The binder covers a surface of the head-tail adaptor protein formed by two loops and their flanking strands. One loop presents an arginine and a phenylalanine, and the other a largely nonpolar stretch interrupted by an aspartate.

Target sequence: MRDPRKNPVPGDVLTRFGTTREVTATKQNDRGTVTNVVYRHPAVDLPETEATIASWRGWAKQDAMVVREGTA

Starting antibody Fv: VH: QVQLVQSGAEVKKPGSSVKVSCKASGYTITVFVIHWVRQAPGQGLEWIGVILPENDNPAYNQKFKGRATITADKSTSTAYMELSSLRSEDTAVYYCARPANPYYYNEKSQGVWGQGTLVTVSS VL: QIQLTQSPSSLSASVGDRVTITCSASSSISYVYWYQQKPGKAPKAWIYKTSILESGVPSRFSGSGSGTDYTLTISSLQPEDFATYYCQQIQHLPATFGGGTKVEIK

Predicted starting complex, target first:
């Protein structure tokens, strides 16, 4: 079973205490490995942010909860 | 107890700037957006802008056309709003606020307002 | 920009009355926040996500609505409920407030 905290896809929504992120896109290298995650904030309409997959995973492991899974 | 504590009242001359501080206690400021709102005497609430301190990612009401600058200092858990080129119509109480997270229910995730900072602009 | 129109702008009511305040959005939104403000004091967070009461808010308060039409209801008005109530949306920047509804003693 896919874990959005480790392997995000567009449409995933995760919340961590005071902030919520919705994945809008991912970027991949030539092998198809996700390298970057683009997300927005569905609670407040801030500009999209791009993070490395490592930064995403670091954020998510600090008690982020999955609100909704997307479909790739 | 979660609190937002603002700096004290200020009296300013037209054309000057003011920088209001908003210190978060009882939580780490980076985890919530912080909104800035003002209220002129006898008037309603007017939104100035917002910052997500984690990303230093501000957005502004167009009305303030680069006169407002919203920042945060993660090391001191403090957000700031600076308003430049002050006019008499900028006289208001300025508030910082964090809204409740609509996706996460917890008593520590509740909405919180600062106590307000009166800024008086007079010649 | 989404305009929020509160109705009424003021009302007079007696203790024990049922009070309903409306907040109408100029285009569809997913939820509103509600705030209570007493004279000379900062606003207090009151209701979030349309219907969820903030901690310490009495159960006589309720919120409902969807799309463009939202309400705050006080089932049996108490003396401490006389205040101005504001709705707010933050989903579509610039964030906007309603003009407020002042609830006064009749």
């Amino acid at each position: 079973m896919r874990d959005p905290r480790k392997n995000p896809v567009p449409g995933d929504v995760l919340t961590r205490f005071g902030t919520t992120r919705e994945v809008t896109a991912t970027k991949q290298n030539d092998r198809g490995t996700v390298t970057n995650v683009v997300y927005r904030h569905p609670a407040v309409d801030l500009p999209e942010t791009e993070a490395t997959i490592a930064s995403w995973r670091g954020w998510a492991k600090q008690d982020a909860m999955v609100v909704r899974e997307g479909t790739a | 107890q979660v609190q937002l504590v603002q700096s004290g009242a200020e009296v300013k001359k037209p054309g000057s700037s003011v920088k209001v501080s908003c210190k978060a206690s009882g939580y780490t400021i980076t985890v919530f957006v912080i909104h800035w709102v003002r209220q002129a005497p006898g008037q309603g609430l007017e939104w100035i802008g917002v910052i997500l301190p984690e990303n230093d990612n501000p957005a502004y009401n167009q009305k303030f056309k680069g006169r407002a600058t919203i920042t945060a200092d993660k090391s001191t858990s403090t957000a700031y709003m600076e308003l430049s080129s002050l006019r008499s119509e900028d006289t208001a109480v300025y508030y910082c606020a964090r809204p409740a997270n609509p996706y996460y229910y917890n008593e520590k995730s509740q909405g919180v307002w600062g106590q307000g900072t009166l800024v008086t602009v007079s010649s | 920009q989404i305009q929020l129109t509160q109705s009424p702008s003021s009302l007079s009511a007696s203790v024990g009355d049922r009070v309903t305040i409306t907040c109408s959005a100029s285009s569809s939104i997913s939820y509103v926040y509600w705030y209570q403000q007493k004279p000379g004091k900062a606003p207090k967070a009151w209701i979030y996500k349309t219907s969820i009461l903030e901690s310490g808010v009495p159960s006589r308060f309720s919120g409902s609505g969807s799309g463009t039409d939202y309400t705050l209801t006080i089932s049996s008005l108490q003396p401490e409920d006389f205040a101005t109530y504001y709705c707010q949306q933050i989903q579509h920047l610039p964030a906007t407030f309603g003009g407020g509804t002042k609830v006064e003693i009749k």

All structures and effects on binding are inferred from computational predictions, and none is measured. Binder residues carry H: or L: for the heavy or light chain, target residues have no prefix, and numbering is sequential along each chain. At the start, CDR-H3 spans both target loops, around F17 and A43. CDR-H1 lies against F17 to T19, CDR-H2 reaches R21, H41, L46 and T49, and the light chain meets A43 to D45. Each round is compared with the parent sequence, the best design up to that point.

Round 1 makes the replacement H:P102W in CDR-H3, where proline rests against A43. The variant's predicted binding falls far short of the parent sequence's. No reliable complex emerges, possibly because tryptophan is too bulky here or the loop needs proline's rigidity.

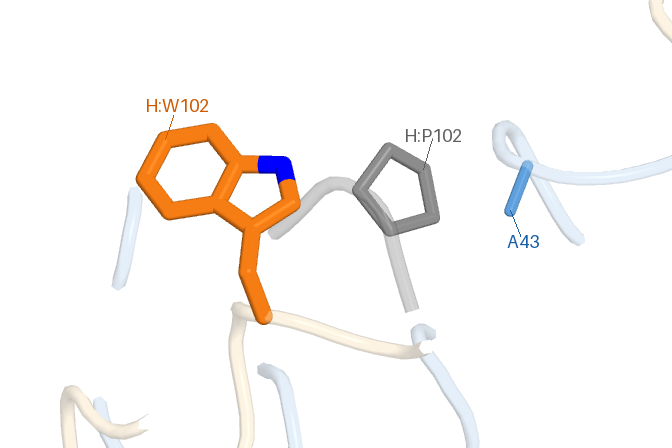
H:P102W is overlaid on the parent sequence's pose near A43, with the old side chain gray, the new one orange and target residues blue. These views use one predicted model apiece and draw its polar contacts as dashes; only those that persist from model to model count as bonds in the text.

Round 2 combines H:V31I, H:Y104N and L:Y31F. H:V31 touches F17 and forms a backbone hydrogen bond with T19, H:Y104 lies against T15, F17 and M65, and L:Y31 hydrogen-bonds to the A43 backbone. Together the changes leave predicted affinity about the same. Isoleucine keeps valine's contacts, asparagine trades packing for a bond to the F17 backbone, and phenylalanine only grazes A43. Neither tyrosine appears essential, although opposing effects could cancel.

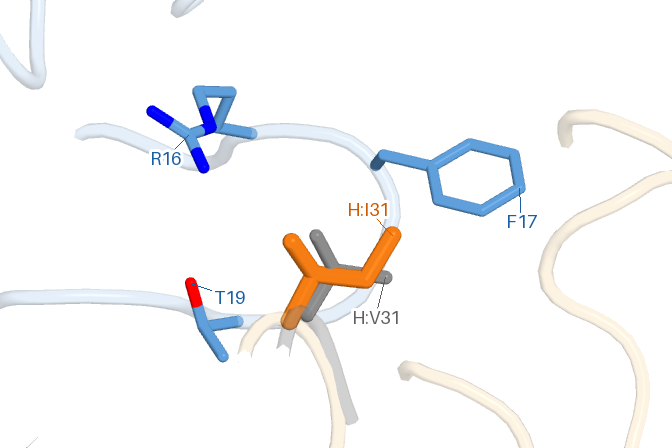
H:V31I is shown with R16, F17 and T19.

Round 3 tests H:V31D at the same CDR-H1 position beside F17 and T19. Modelled binding strength is higher than for the parent sequence, and the replacement is carried forward. Aspartate keeps those contacts and adds a salt bridge to R16 and a backbone bond to G18. The charge pairing probably outweighs the lost contacts of H:L52 with H41 and H:K108 with F17.

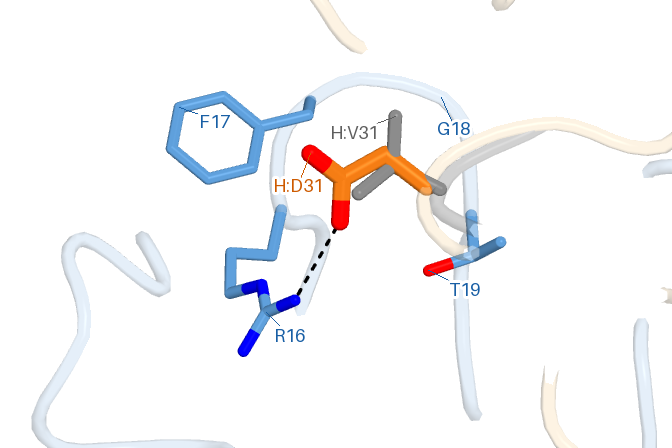
H:V31D is shown with R16, F17, G18 and T19.

Round 4 introduces L:I90F in CDR-L3, where isoleucine skims A43, V44 and D45. The variant's predicted binding parallels that of the parent sequence, which is retained. The ring settles against V44 and H:K108 regains F17, but L:Y31 loses its bond to A43, suggesting an even trade.

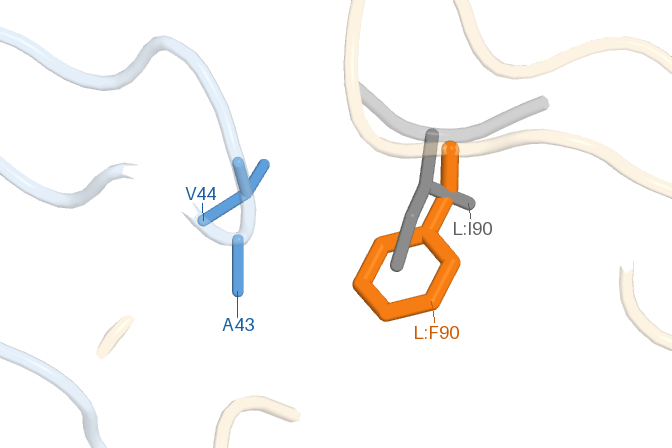
L:I90F is shown with A43 and V44.

Round 5 joins H:D31V, at the partner of R16, with L:I90Y and L:H92Y, whose original residues both graze D45. These changes decrease computed affinity. L:Y90 packs against A43 and V44, while L:Y92 stays peripheral and L:Y31 loses its bond to A43. Removing the R16 salt bridge is the likeliest cause, given round 3.

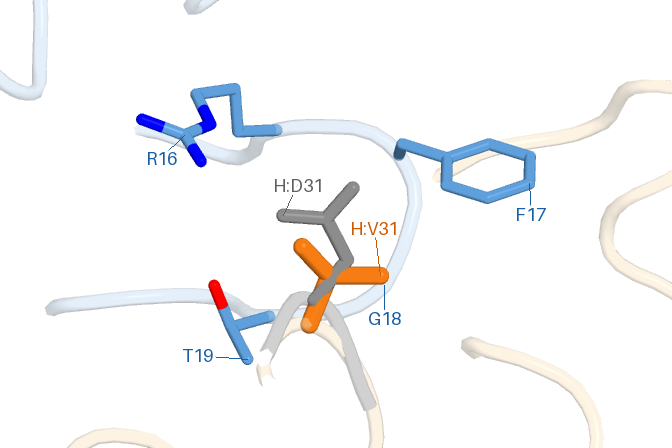
H:D31V is shown with R16, F17, G18 and T19.

Round 6 makes H:N101D in CDR-H3, where asparagine touches G18 and hydrogen-bonds to T15, T20 and the F17 backbone. Predicted binding strength is far lower than for the parent sequence, and the binder cannot be placed with confidence. Aspartate lacks the amide's hydrogen-bond donor and probably brings an unpaired charge into this network.

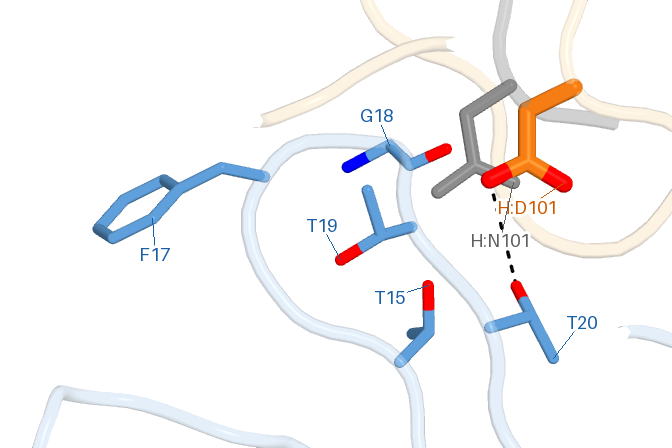
H:N101D is shown with T15 and F17 through T20.

Round 7 combines H:N101D with H:F32Y and L:S51D. H:F32 lies against F17 and G18, whereas L:S51 has no consistent target contact. The variant greatly underperforms the parent sequence in predicted binding and gives no dependable pose. H:N101D alone could account for this, so the other replacements cannot be judged.

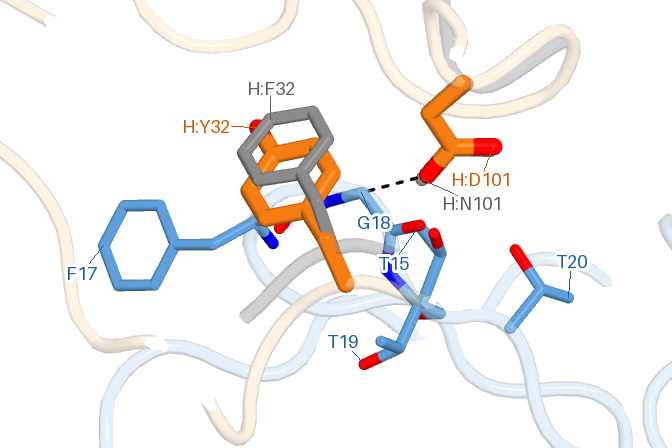
H:N101D and H:F32Y are shown with T15 and F17 through T20.

Round 8 tests H:Y103Q, replacing a CDR-H3 ring nestled among T15, T20, P42, A43 and V67. The change sharply decreases predicted affinity and leaves the binding mode uncertain. Glutamine presumably cannot supply the broad surface that bridges these target segments.

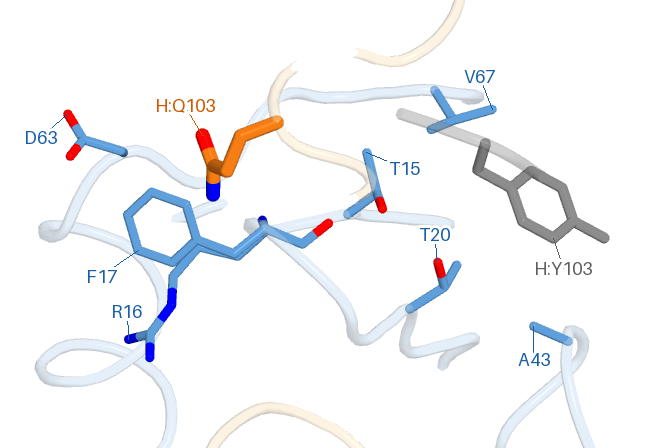
H:Y103Q is overlaid on the parent sequence's pose with T15, R16, F17, T20, A43, D63 and V67.

Round 9 returns to the proline against A43 with H:P102F. Computed binding strength is far below that of the parent sequence, again without a reliable complex. As with tryptophan, either crowding or an altered loop shape could be responsible.

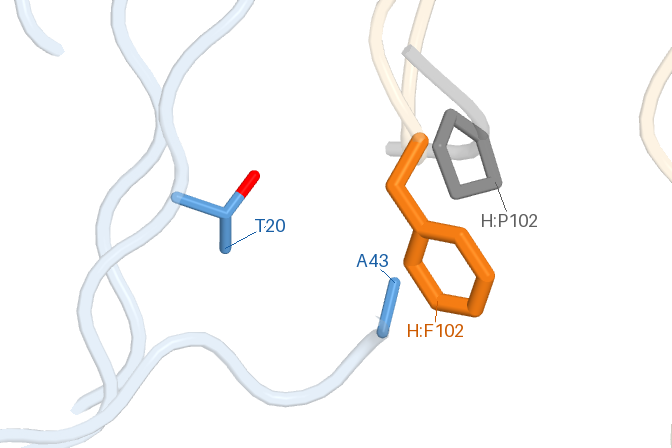
H:P102F is shown with T20 and A43.

Round 10 combines H:V33G, H:E54D and L:L93N. H:V33 grazes V44 and L46, H:E54 forms a salt bridge with R21, and L:L93 contacts the loop at V44. The variant's predicted binding trails the parent sequence's by a wide margin, and its contacts cannot be assigned. Removing two hydrophobic side chains and shortening the acid may each contribute.

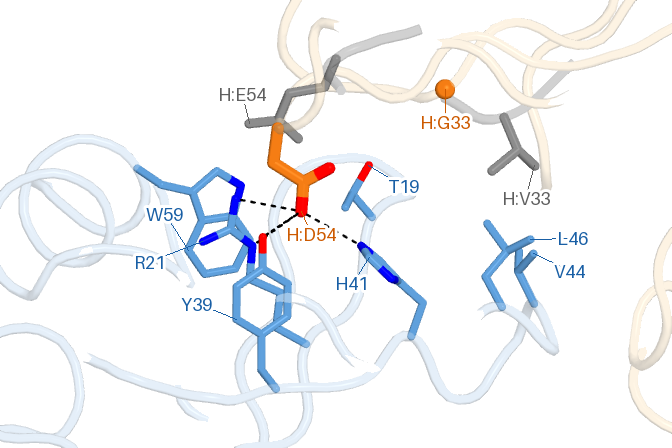
H:E54D and H:V33G are shown with T19, R21, Y39, H41, V44, L46 and W59.

Round 11 makes H:N55T in CDR-H2, where asparagine now only brushes T49. The change does not appreciably alter predicted affinity and is not kept. Threonine packs against T49, which apparently adds little.

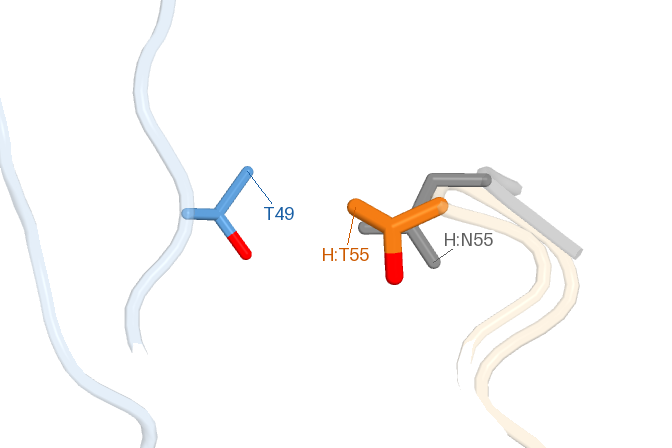
H:N55T is shown with T49.

Round 12 tests H:N55E at the same position beside T49. Modelled binding strength is higher than for the parent sequence, and the replacement is kept. Glutamate packs against Y39, H41 and T49 and hydrogen-bonds to each. Its longer side chain probably reaches donors that asparagine and threonine cannot.

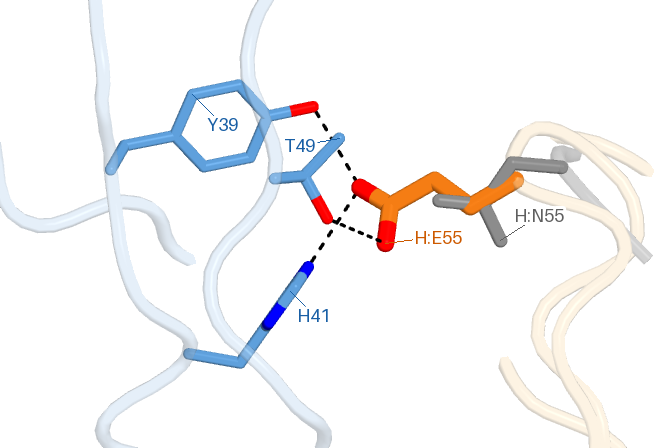
H:N55E is shown with Y39, H41 and T49.

Round 13 introduces L:Q91K in CDR-L3, where glutamine shares a backbone hydrogen bond with D45. The variant outperforms the parent sequence in predicted binding and succeeds it. Lysine keeps that bond, forms a salt bridge with D45, bonds to the P42 backbone and lies along A43. These gains seem to outweigh the loss of the bond between L:Y31 and A43.

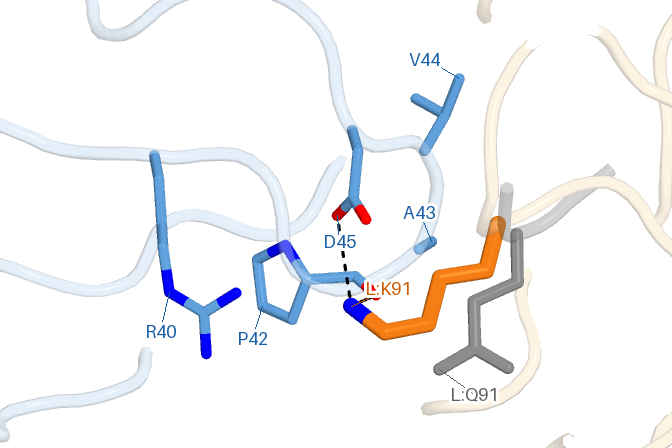
L:Q91K is shown with R40, P42, A43, V44 and D45.

Round 14 applies H:N101D to the updated parent sequence, in which asparagine still bonds to T15, T20 and F17. The change decreases predicted affinity, though less steeply than in round 6. Aspartate loses those bonds and engages only G18, while H:Y103 loses contact with T15. This supports the inference that the site prefers a neutral amide.

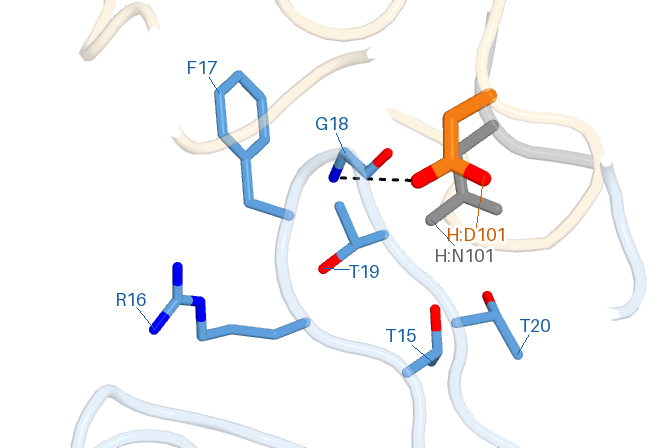
H:N101D is shown with T15 through T20.

Round 15 makes H:F32L, replacing the CDR-H1 ring against F17 and G18. Computed binding strength is lower than for the parent sequence. Leucine scarcely reaches F17 and T19, and H:V2, H:Y27 and H:R98 now meet F17. The cost may lie in the wider rearrangement, which breaks the backbone bond from H:D31 to T19 and the salt bridge from H:E54 to R21.

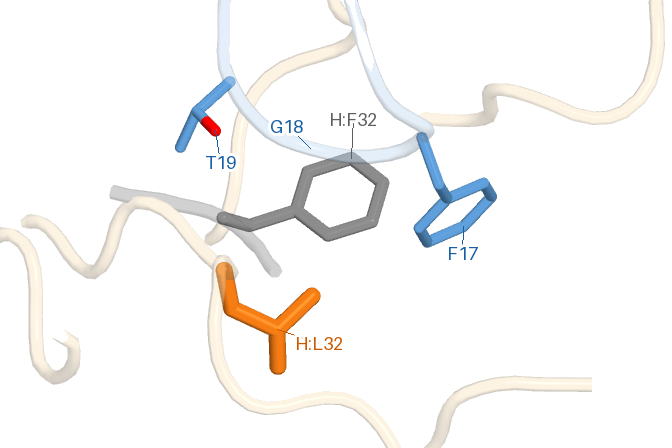
H:F32L is shown with F17, G18 and T19.

Round 16 tests L:I90H, at an isoleucine that now rests on V44. The variant's predicted binding parallels that of the parent sequence, which stays in place. Histidine only skims A43 and V44, but a new hydrogen bond from L:H92 to D45 may compensate.

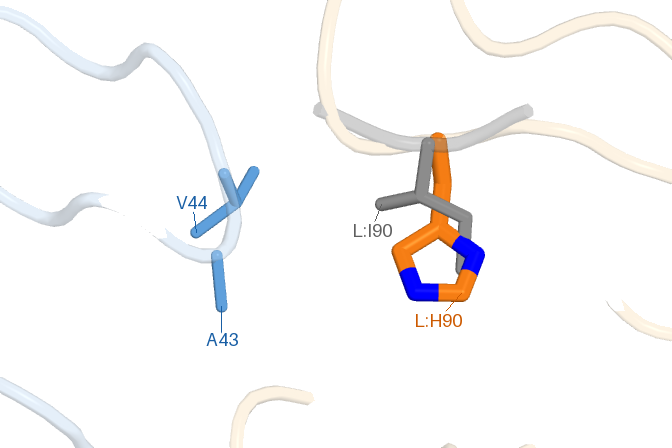
L:I90H is shown with A43 and V44.

Round 17 combines H:F32I, H:V33I and H:Y104H. H:F32 contacts F17 and G18, H:V33 grazes G18 and V44, and H:Y104 covers T15, F17 and M65. Together the changes increase predicted affinity and are kept. Histidine preserves tyrosine's contacts, and both isoleucines touch the target only lightly. H:T28 and H:T30 gain hydrogen bonds to R16, and the H:T30 backbone bonds to W59. Meanwhile H:D31 loses its backbone-to-backbone bonds and H:E54 its salt bridge. A resettled CDR-H1 may offset losses like those of round 15, but no single replacement can be credited.

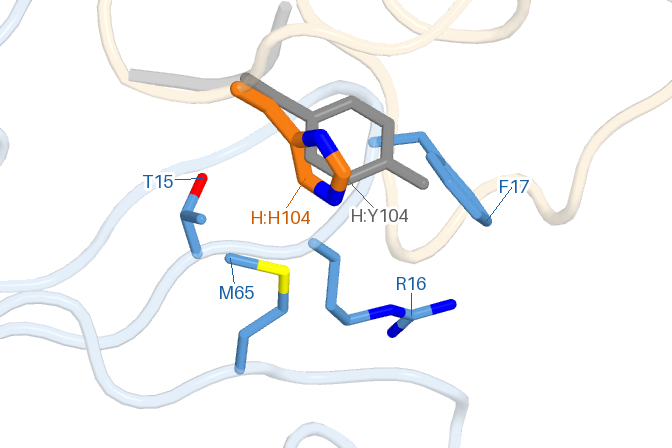
H:Y104H is shown with T15, R16, F17 and M65.

The round 17 variant ranks highest overall, with predicted binding far stronger than that of the starting design. It carries H:V31D, H:F32I, H:V33I, H:N55E, H:Y104H and L:Q91K.

Final sequence: VH: QVQLVQSGAEVKKPGSSVKVSCKASGYTITDIIIHWVRQAPGQGLEWIGVILPEEDNPAYNQKFKGRATITADKSTSTAYMELSSLRSEDTAVYYCARPANPYHYNEKSQGVWGQGTLVTVSS VL: QIQLTQSPSSLSASVGDRVTITCSASSSISYVYWYQQKPGKAPKAWIYKTSILESGVPSRFSGSGSGTDYTLTISSLQPEDFATYYCQQIKHLPATFGGGTKVEIK

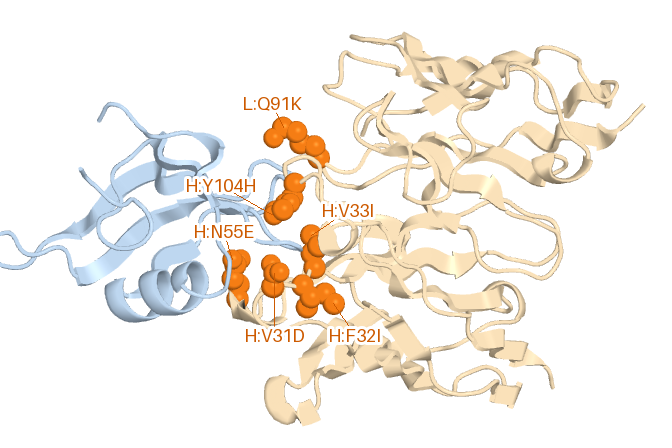
The final complex is shown with the target pale blue, the binder pale orange and side chains that differ from the start as orange spheres.

For this target, the predictions favor a CDR-H3 core with a neutral amide at H:101 for T15, T20 and the F17 backbone, proline at H:102 against A43, and tyrosine at H:103 spanning the site. Around it they favor charged side chains with specific partners: aspartate at H:31 for R16, glutamate at H:55 for Y39, H41 and T49, and lysine at L:91 for D45 and the P42 backbone. L:90 and H:104 appear to accept varied side chains, while H:32 is less clear, with leucine unfavorable alone and isoleucine accepted in combination. The predictions argue against aspartate at H:101, large aromatic rings at H:102, glutamine at H:103, and combining a shorter acid at H:54 with the loss of hydrophobic side chains at H:33 and L:93.